How can a small protein grip a surface where greasy patches lie right beside charged side chains? It has to cover the hydrocarbon without stranding a charge away from water or a partner. That is the problem posed by this site on a helix-turn-helix domain-containing protein from Agrobacterium, of which the sequence here may be one domain.

Target: MMSDGSHDILGMLREIEAHYRAKGASSPQNEIADALGVNQSAVSKWLTKKVRPDRHAVKIMALYYQTTGNAVRLPLVQDRLPAEIKTLVEIARELGTDERASVVDYASSLLSKGS

Starting binder, a 94-residue minibinder with three helices: SEVVEAVADFIEEPQEAAEEFDKKFKKSKSKEAMKKIIADELDLLLEMLDAIFVVEFELKENPSEELERLLNSLVELFQKMAEYFVERLKELNQ

The two are predicted to dock like this:
């Protein structure tokens, strides 16, 4: 059932789906779509092998690691990034896509005040 | 592995996008257009962090020289794009 080194992206999607179903989601595919910022039909087409995930593959893998409980804070990522970018990223991750334009406005405002 | 292939395919997009962001930004005639481009760049930076997260997790589970090279490439490209992002923010307020 669960075997290291035999995961594929579709298998990861099915495990994410099972995770949401176990938590009581009425539409696990909609939960996946919302988390990935895509239409539910795209998730359905991936799961039925009508369309390959392509550029969404990395986001699916990231969601998989986050939902399976294997994710930990990644000190290596934080150690390699400029401190100001780490702060901006942490704020942006808490926000939705629509709110990211507001992050740009805020960051720009802060930079103008320093000059 | 499928992780390596997916990340290797992904990394081509940020490399191409950096040139396109620069072209669009230089052609921008309003602060609204500049903000849109910067917001799109932020979105790509966040996607790159997802890729970095995946590769770092895979390295801990399955160490390999190939994954290490991908991680180094991703971090280097991310740092370069983050520098451009800050520069564009400064230009937005001029």
């Amino acid at each position: 059932m669960m075997s290291d080194g035999s995961h594929d992206i579709l298998g990861m999607l099915r495990e994410i789906e099972a995770h949401y179903r176990a938590k009581g989601a009425s539409s696990p595919q909609n939960e996946i779509a919302d988390a990935l910022g895509v239409n539910q039909s795209a998730v359905s087409k991936w799961l039925t092998k009508k369309v390959r995930p392509d550029r969404h593959a990395v986001k699916i893998m990231a969601l998989y690691y986050q939902t399976t409980g294997n994710a930990v804070r990644l000190p290596l990522v934080q150690d390699r990034l400029p401190a100001e970018i780490k702060t901006l990223v942490e704020i942006a991750r808490e926000l939705g896509t629509d709110e990211r334009a507001s992050v740009v406005d805020y960051a720009s405002s802060l930079l103008s005040k320093g000059s | 592995s499928e992780v390596v292939e997916a990340v290797a395919d992904f990394i081509e997009e940020p490399q191409e996008a950096a040139e396109e962001f620069d072209k669009k930004f230089k052609k921008s005639k309003s602060k609204e257009a500049m903000k849109k481009i910067i917001a799109d760049e932020l979105d790509l930076l966040l996607e790159m962090l997802d890729a970095i997260f995946v590769v770092e997790f895979e390295l801990k589970e399955n160490p390999s020289e190939e994954l290490e090279r991908l991680l180094n490439s991703l971090v280097e490209l991310f740092q370069k794009m983050a520098e451009y992002f800050v520069e564009r923010l400064k230009e937005l307020n001029q």

All structures are modelled, and every outcome comes from comparing predicted interfaces, with nothing measured. Each variant mutates the best binder so far, called the template, and is judged against it. Mutations are always in the binder.

Q: What comes of alanine 6 to isoleucine with leucine 71 to glutamate?

A: Predicted binding is essentially unchanged, so the template stays. In the first helix, Ile6 rests against target Ile9, Ala57 and Met61, a patch that alanine only grazes. Position 71 has no steady contact either way. Binder Glu13 loses its salt bridge to target Arg55, perhaps offsetting the extra packing.

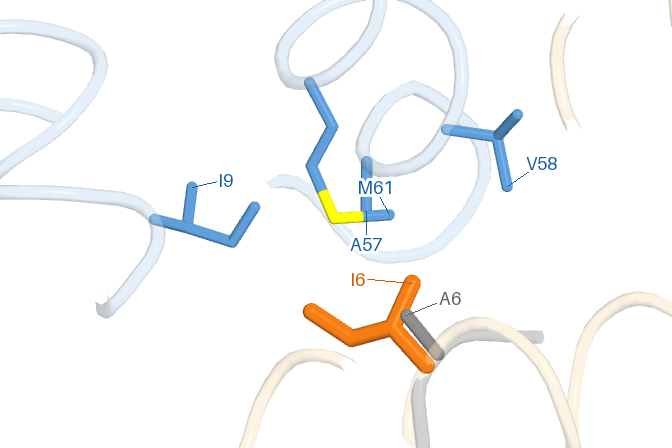
Alanine 6 to isoleucine near target Ile9, Ala57, Val58 and Met61, with the old side chain gray, the new one orange and target residues blue. Here and below, any dashes link polar atoms that lie close in one sampled model; some don't hold up in repeat predictions, and the text doesn't count them.

Q: How about isoleucine 38 to tyrosine, glutamate 47 and glutamate 56 to phenylalanine, and leucine 71 to isoleucine?

A: This is a far poorer predicted binder, with no reliable placement on the target. In the template's second helix, Ile38 meets target Val104 and Glu56 meets target Leu74, while the other two positions lack steady contacts. A ring at 38 may be too bulky, but the cause cannot be isolated.

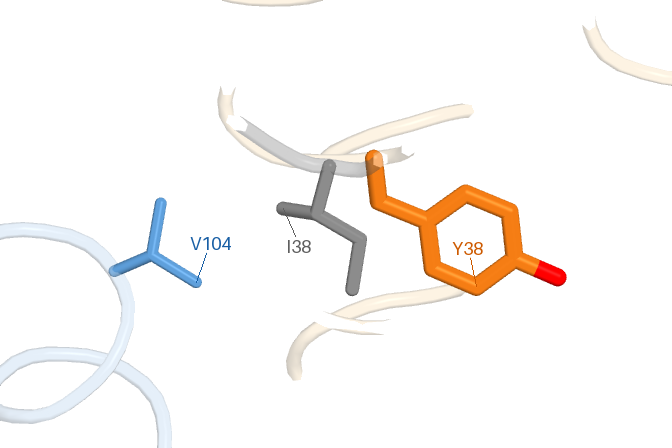
Isoleucine 38 to tyrosine beside target Val104, with the variant laid onto the template's pose.

Q: What follows from isoleucine 52 to threonine and leucine 89 to histidine?

A: The pair is predicted to destabilize the complex, and the pose becomes uncertain. Binder Ile52 normally lies on target Val77, and Leu89, in the third helix, on target Ala107, Ser108 and Leu111. More polar side chains probably suit these largely nonpolar spots less well.

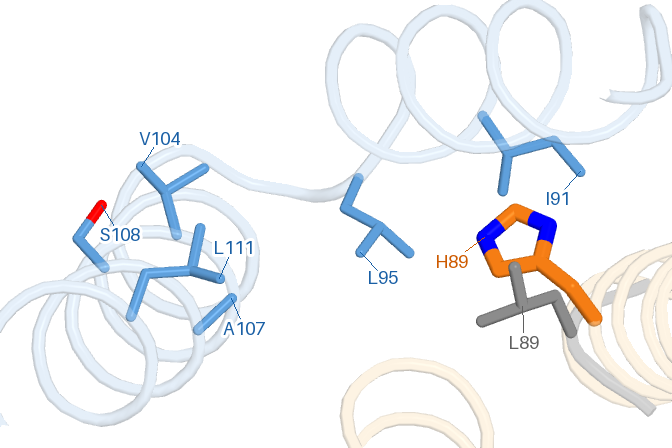
Leucine 89 to histidine near target Val104, Ala107, Ser108 and Leu111.

Q: And aspartate 43 to phenylalanine with leucine 46 to valine?

A: The computed effect is about neutral, and neither is kept. Phe43 gives up a salt bridge with target Arg100 and leans on that arginine instead. Val46 retains target Val89 and Ala92, trading Arg100 for Arg93. The salt bridge seems replaceable.

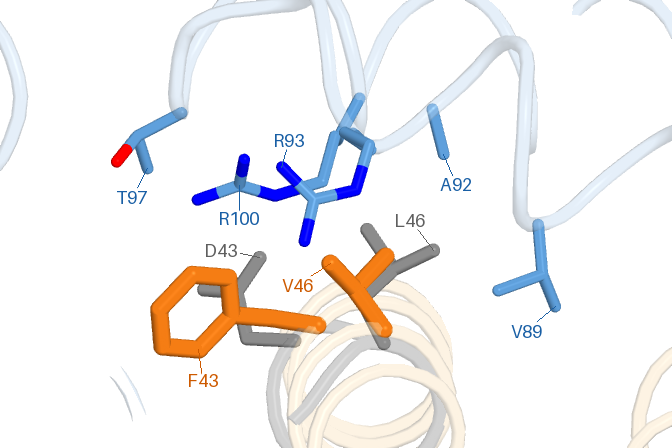
Aspartate 43 to phenylalanine and leucine 46 to valine near target Val89, Ala92, Arg93 and Arg100.

Q: What happens with leucine 49 to glutamate and isoleucine 52 to tyrosine?

A: Predicted binding is improved, and this variant becomes the template. Where leucine touched target Val89, Glu49 forms a salt bridge with target Arg93 and brushes Leu76. Tyr52 also settles on target Leu76, leaving Val77, and binder Asp50 gains a salt bridge to target Arg73. Acids plausibly suit this arginine-lined stretch, though the tyrosine may share the credit.

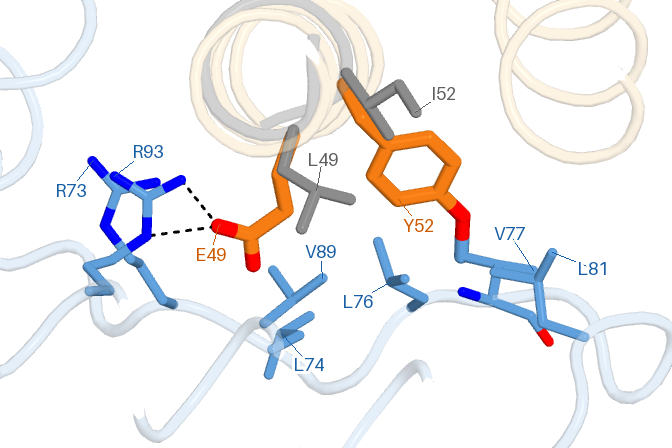
Leucine 49 to glutamate and isoleucine 52 to tyrosine near target Arg73, Leu76, Val77, Val89 and Arg93.

Q: What of glutamate 47 to isoleucine and phenylalanine 85 to isoleucine?

A: Together they are computed to be unfavorable. Ile47 makes firmer contact with target Lys59 than glutamate does, but cannot complement its charge. At binder position 85, the ring covered target Ile85 and Leu88, whereas isoleucine hardly reaches Leu88. Lost hydrophobic cover is one likely cost.

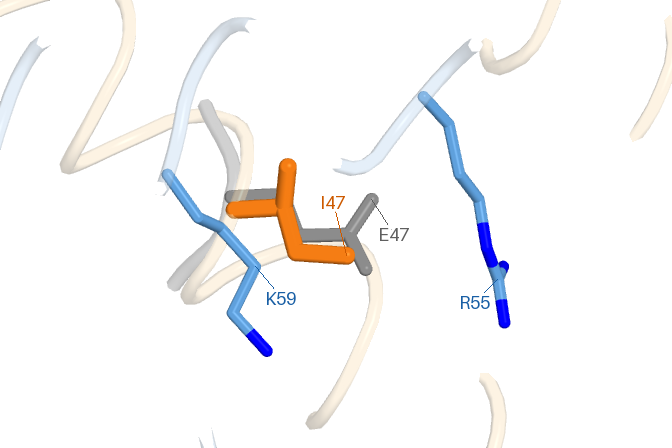
Glutamate 47 to isoleucine near target Arg55 and Lys59.

Q: Suppose we combine aspartate 43 to threonine with lysine 31, phenylalanine 57 and phenylalanine 78 to tyrosine?

A: The result is a better predicted binder, and all four mutations enter the template. Tyr31 hydrogen-bonds to target Asp105, where lysine had no steady partner. Thr43 replaces the salt bridge to target Arg100 with a hydrogen bond. Tyr57 stays on target Tyr65 and Ala71, while Tyr78 shifts from target Leu76 and Leu81 to Gln78. Hydroxyls may fit these partly polar surroundings, but their separate contributions are unknown.

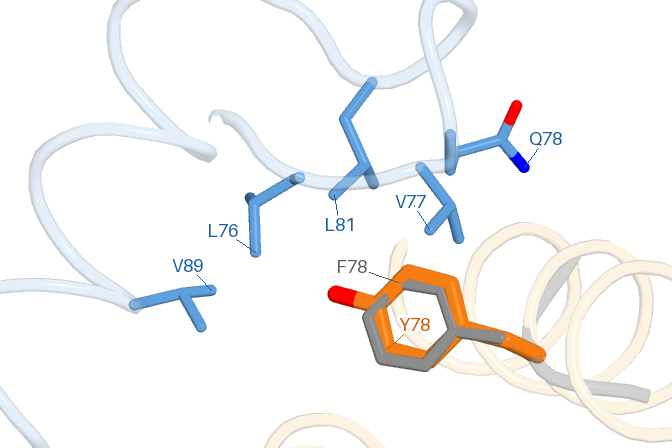
Phenylalanine 78 to tyrosine near target Leu76, Gln78 and Leu81.

Q: How does the binder take alanine 6 to methionine, leucine 42 to tryptophan, phenylalanine 53 to leucine and valine 54 to tyrosine?

A: Predicted binding is sharply reduced, and no trustworthy pose emerges. All four positions already touch the target: Ala6 at Met61, Leu42 around Val89 and Ala92, and Phe53 and Val54 at Ala62 and Tyr65. Enlarging three side chains while shrinking another probably spoils a close fit.

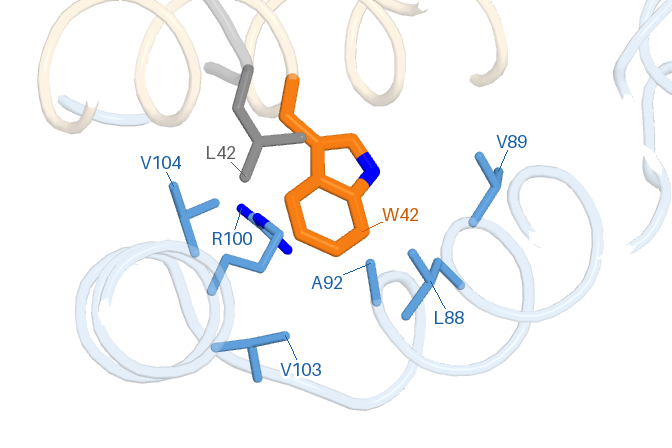
Leucine 42 to tryptophan near target Leu88, Val89, Ala92, Arg100, Val103 and Val104.

Q: What about leucine 42 to tryptophan with tyrosine 78 to glutamine?

A: This is predicted to destabilize the complex strongly. Trp42 reaches target Leu88 and Val104 but leaves Val89, and binder Lys35 slips off target Ala101 and Val104. The new glutamine abandons target Gln78 and only skims Leu81. Both variants containing Trp42 do badly, hinting that its ring wedges the helices apart, although it never appears alone.

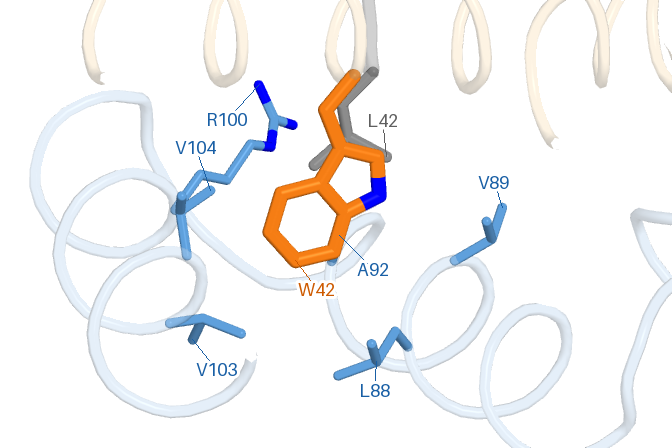
Leucine 42 to tryptophan among target Leu88, Val89, Ala92 and Val104.

Q: What is the effect of glutamate 2 to lysine, alanine 6 to isoleucine, phenylalanine 10 to tyrosine and glutamate 56 to isoleucine?

A: The set is computed to be highly unfavorable, leaving the pose unresolved. In the template, Glu2 touches target Asp8 and hydrogen-bonds to the backbone of Ile9, while Phe10 meets target Val58 and Glu56 meets Leu74. Ile6 was tolerated earlier, so suspicion leans toward the others. Lysine might be expected to suit Asp8, but cannot accept a hydrogen bond as glutamate can.

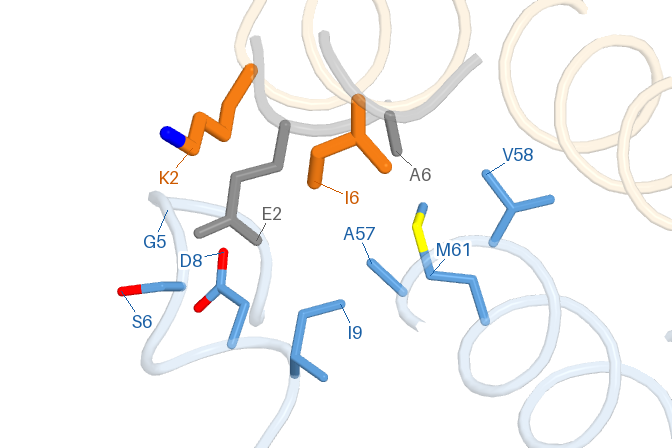
Glutamate 2 to lysine and alanine 6 to isoleucine near target Asp8, Ile9 and Met61.

Q: Where do leucine 46 to tyrosine and glutamate 49 to aspartate lead?

A: They give a much poorer predicted binder. Tyr46 loses target Val89 but hydrogen-bonds to Arg100. Asp49 keeps the bridge to target Arg93, adds one to Arg73 and touches Val89. These contacts look attractive and do not explain the drop, though tyrosine may be too large where leucine and valine both fit.

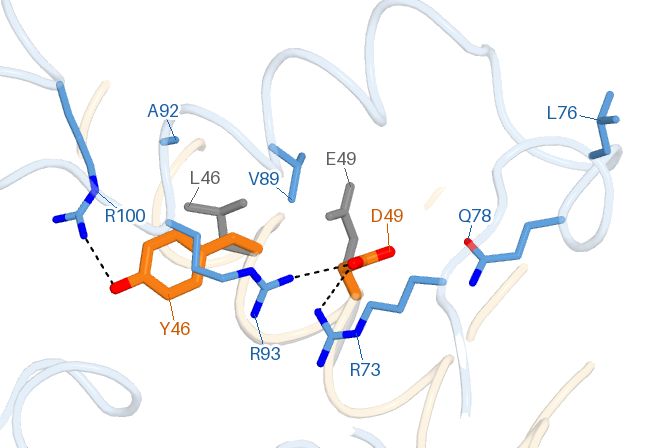
Leucine 46 to tyrosine and glutamate 49 to aspartate near target Arg73, Val89, Arg93 and Arg100.

Q: And phenylalanine 10 to valine with glutamine 79 to histidine?

A: Predicted binding is reduced. Val10 still meets target Val58, and His79 adds target Arg80 to the existing contact with Gln78. No partner disappears, so the reason is unclear, but valine may cover less surface than the ring.

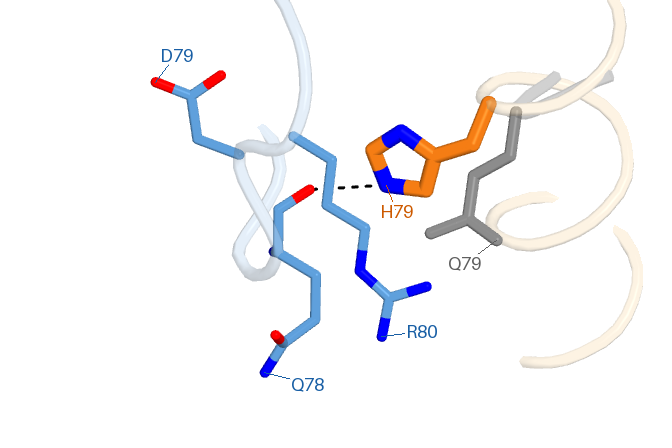
Glutamine 79 to histidine near target Gln78, Asp79 and Arg80.

Q: What do alanine 39 to valine and glutamine 79 to asparagine bring?

A: They are predicted to stabilize the complex, and both pass into the template. Val39 sits firmly against target Arg100, Ala101 and Val104, which alanine scarcely reaches, so its extra methyl groups seem to fill a gap. Asn79 moves from target Gln78 to Arg80. His79 also reached Arg80, so that contact alone is no guarantee of a gain.

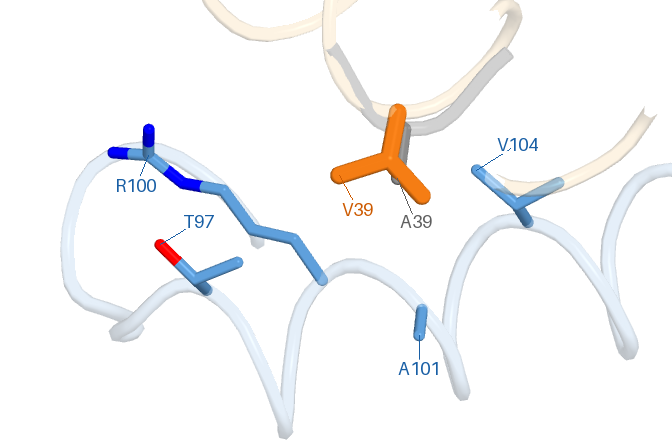
Alanine 39 to valine near target Thr97, Arg100, Ala101 and Val104.

Q: What results from valine 39 to serine and alanine 82 to valine?

A: Predicted binding is greatly reduced. Small, polar Ser39 only grazes the patch that valine filled. Val82 adds target Arg80 to its contact with Leu81, but binder Val86 loses Leu81. Reopening the gap at 39 and crowding the target's loop could both contribute.

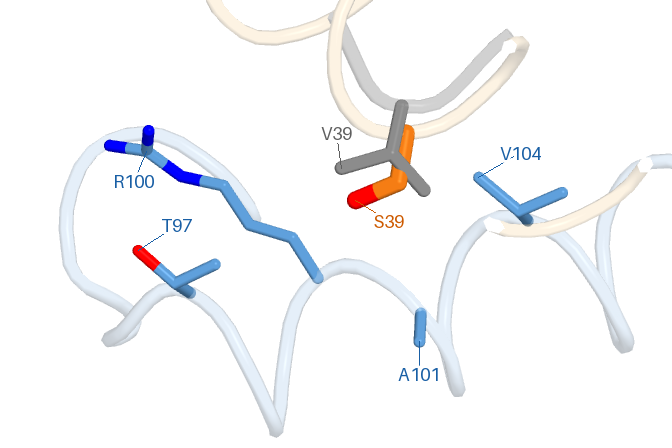
Valine 39 to serine near target Thr97, Arg100, Ala101 and Val104.

Q: How do isoleucine 38 to alanine and tyrosine 52 to isoleucine fare?

A: The combination is computed to be unfavorable. Ala38 still touches target Val104, and Ile52 still touches target Leu76. With the partners unchanged, the likeliest explanation is that smaller side chains bury less of them.

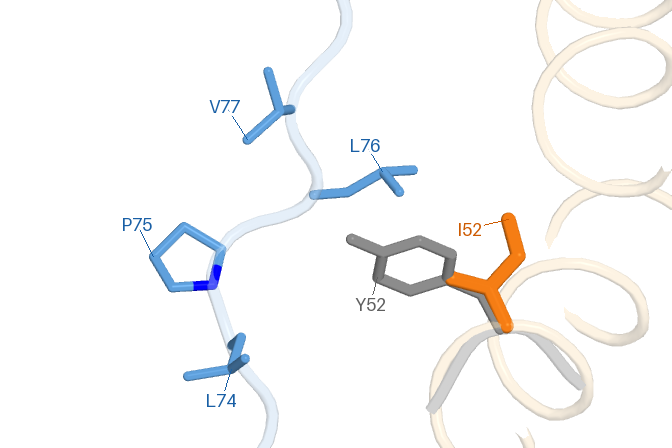
Tyrosine 52 to isoleucine near target Leu74, Pro75, Leu76 and Val77.

Q: What about tyrosine 31 to tryptophan and leucine 92 to phenylalanine?

A: This variant is a poorer predicted binder. Trp31 lacks the hydroxyl that bonded to target Asp105 and finds no steady partner. Phe92 makes only glancing contact with target Asp105 and Ser108, whereas leucine lay against Ser108. Larger rings apparently add little here.

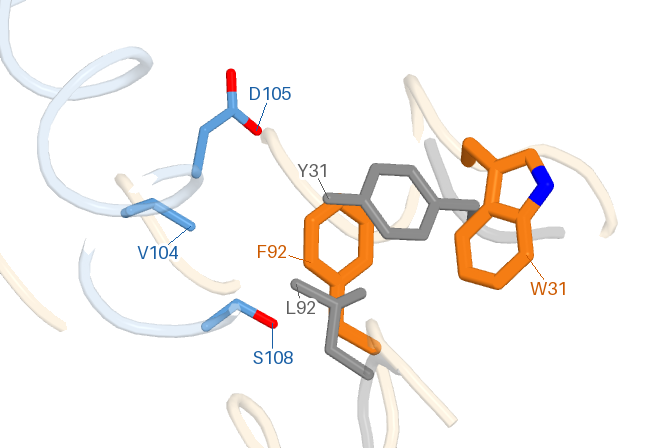
Tyrosine 31 to tryptophan and leucine 92 to phenylalanine near target Val104, Asp105 and Ser108.

Q: What happens on changing phenylalanine 53 to leucine and phenylalanine 85 to isoleucine?

A: The two are predicted to destabilize the complex. Leu53 keeps target Gln66, Ala71 and Arg73 but loses Ala62 and Tyr65, suggesting that a ring is needed to span this patch. Binder Ile85 loses even the light contact that phenylalanine had with target Leu81, Ile85 and Val89.

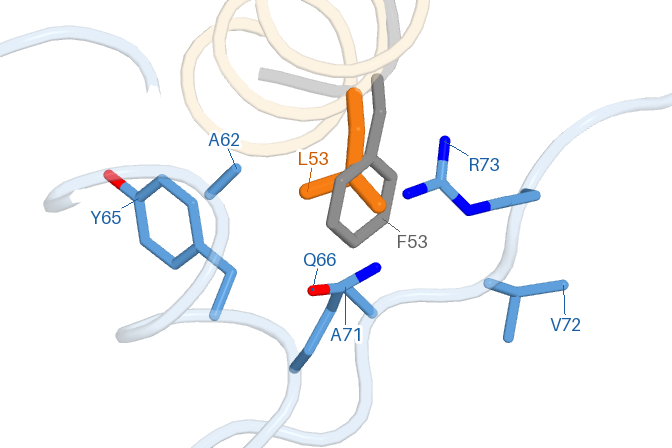
Phenylalanine 53 to leucine near target Ala62, Tyr65, Gln66, Ala71 and Arg73.

Q: And glutamate 49 to asparagine with leucine 89 to phenylalanine?

A: Predicted binding falls steeply. Neutral Asn49 touches target Leu76 and escapes the like charge of Glu90, but forfeits the salt bridge to Arg93. Binder Asp50 also loses its bridge to target Arg73. Phe89 adds target Ile85 but loses a backbone hydrogen bond to Ser108. The missing polar links may outweigh the added packing.

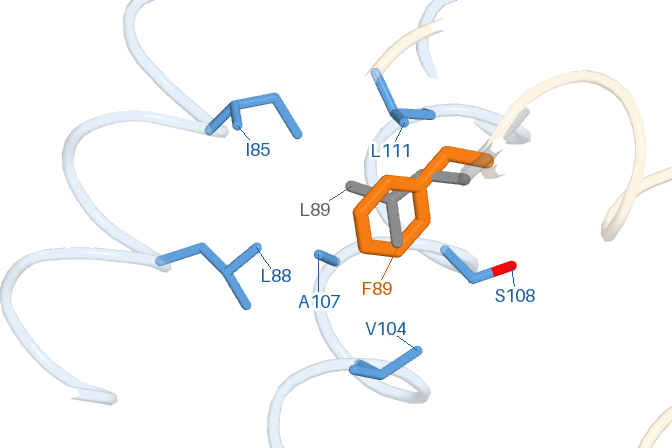
Leucine 89 to phenylalanine near target Ile85, Val104, Ala107, Ser108 and Leu111.

The best design overall is the template made by alanine 39 to valine and glutamine 79 to asparagine. It also carries Tyr31, Thr43, Glu49, Tyr52, Tyr57 and Tyr78, and is a far better predicted binder than the start, with a confidently modelled interface.

Final binder: SEVVEAVADFIEEPQEAAEEFDKKFKKSKSYEAMKKIIVDELTLLLEMEDAYFVVEYELKENPSEELERLLNSLVELYNKMAEYFVERLKELNQ

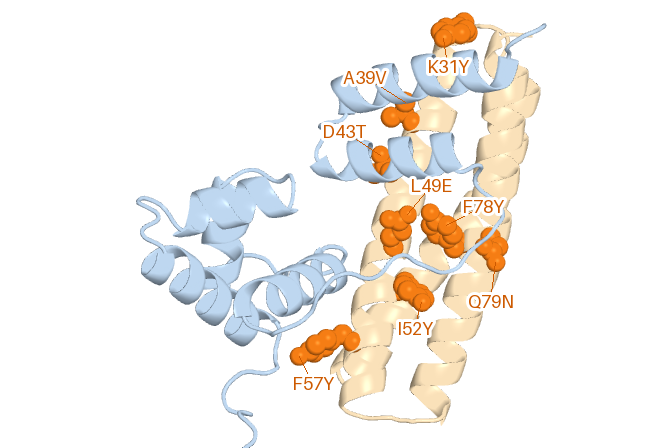
The whole final complex, with the target pale blue, the binder pale orange and side chains that differ from the start as orange spheres.

Since mutations always came in groups, advice on single positions is inference. The predictions favor an interface carried mainly by the binder's second helix, with medium aliphatic side chains at 38, 39, 42 and 46 against target Val89, Ala92, Ala101 and Val104. They favor aromatic rings at 52, 53 and 57 over target Leu76, Tyr65 and Ala71. Among these contacts, binder Glu49 and Asp50 answer target Arg93 and Arg73, while hydroxyls at 31 and 43 bond to target Asp105 and Arg100. On the flanks, binder Phe10 covers target Val58, Tyr78 and Asn79 meet the loop around target Arg80, and Leu89 lies on target Ala107 and Leu111.

The predictions disfavor bulky rings at 38, 42 and 46, serine at 39, shorter side chains at 49, histidine or phenylalanine at 89, and aliphatic replacements for the rings at 10, 52, 53 and 85. This target appears to want closely sized hydrophobic side chains, with polar partners placed where its charges can reach them.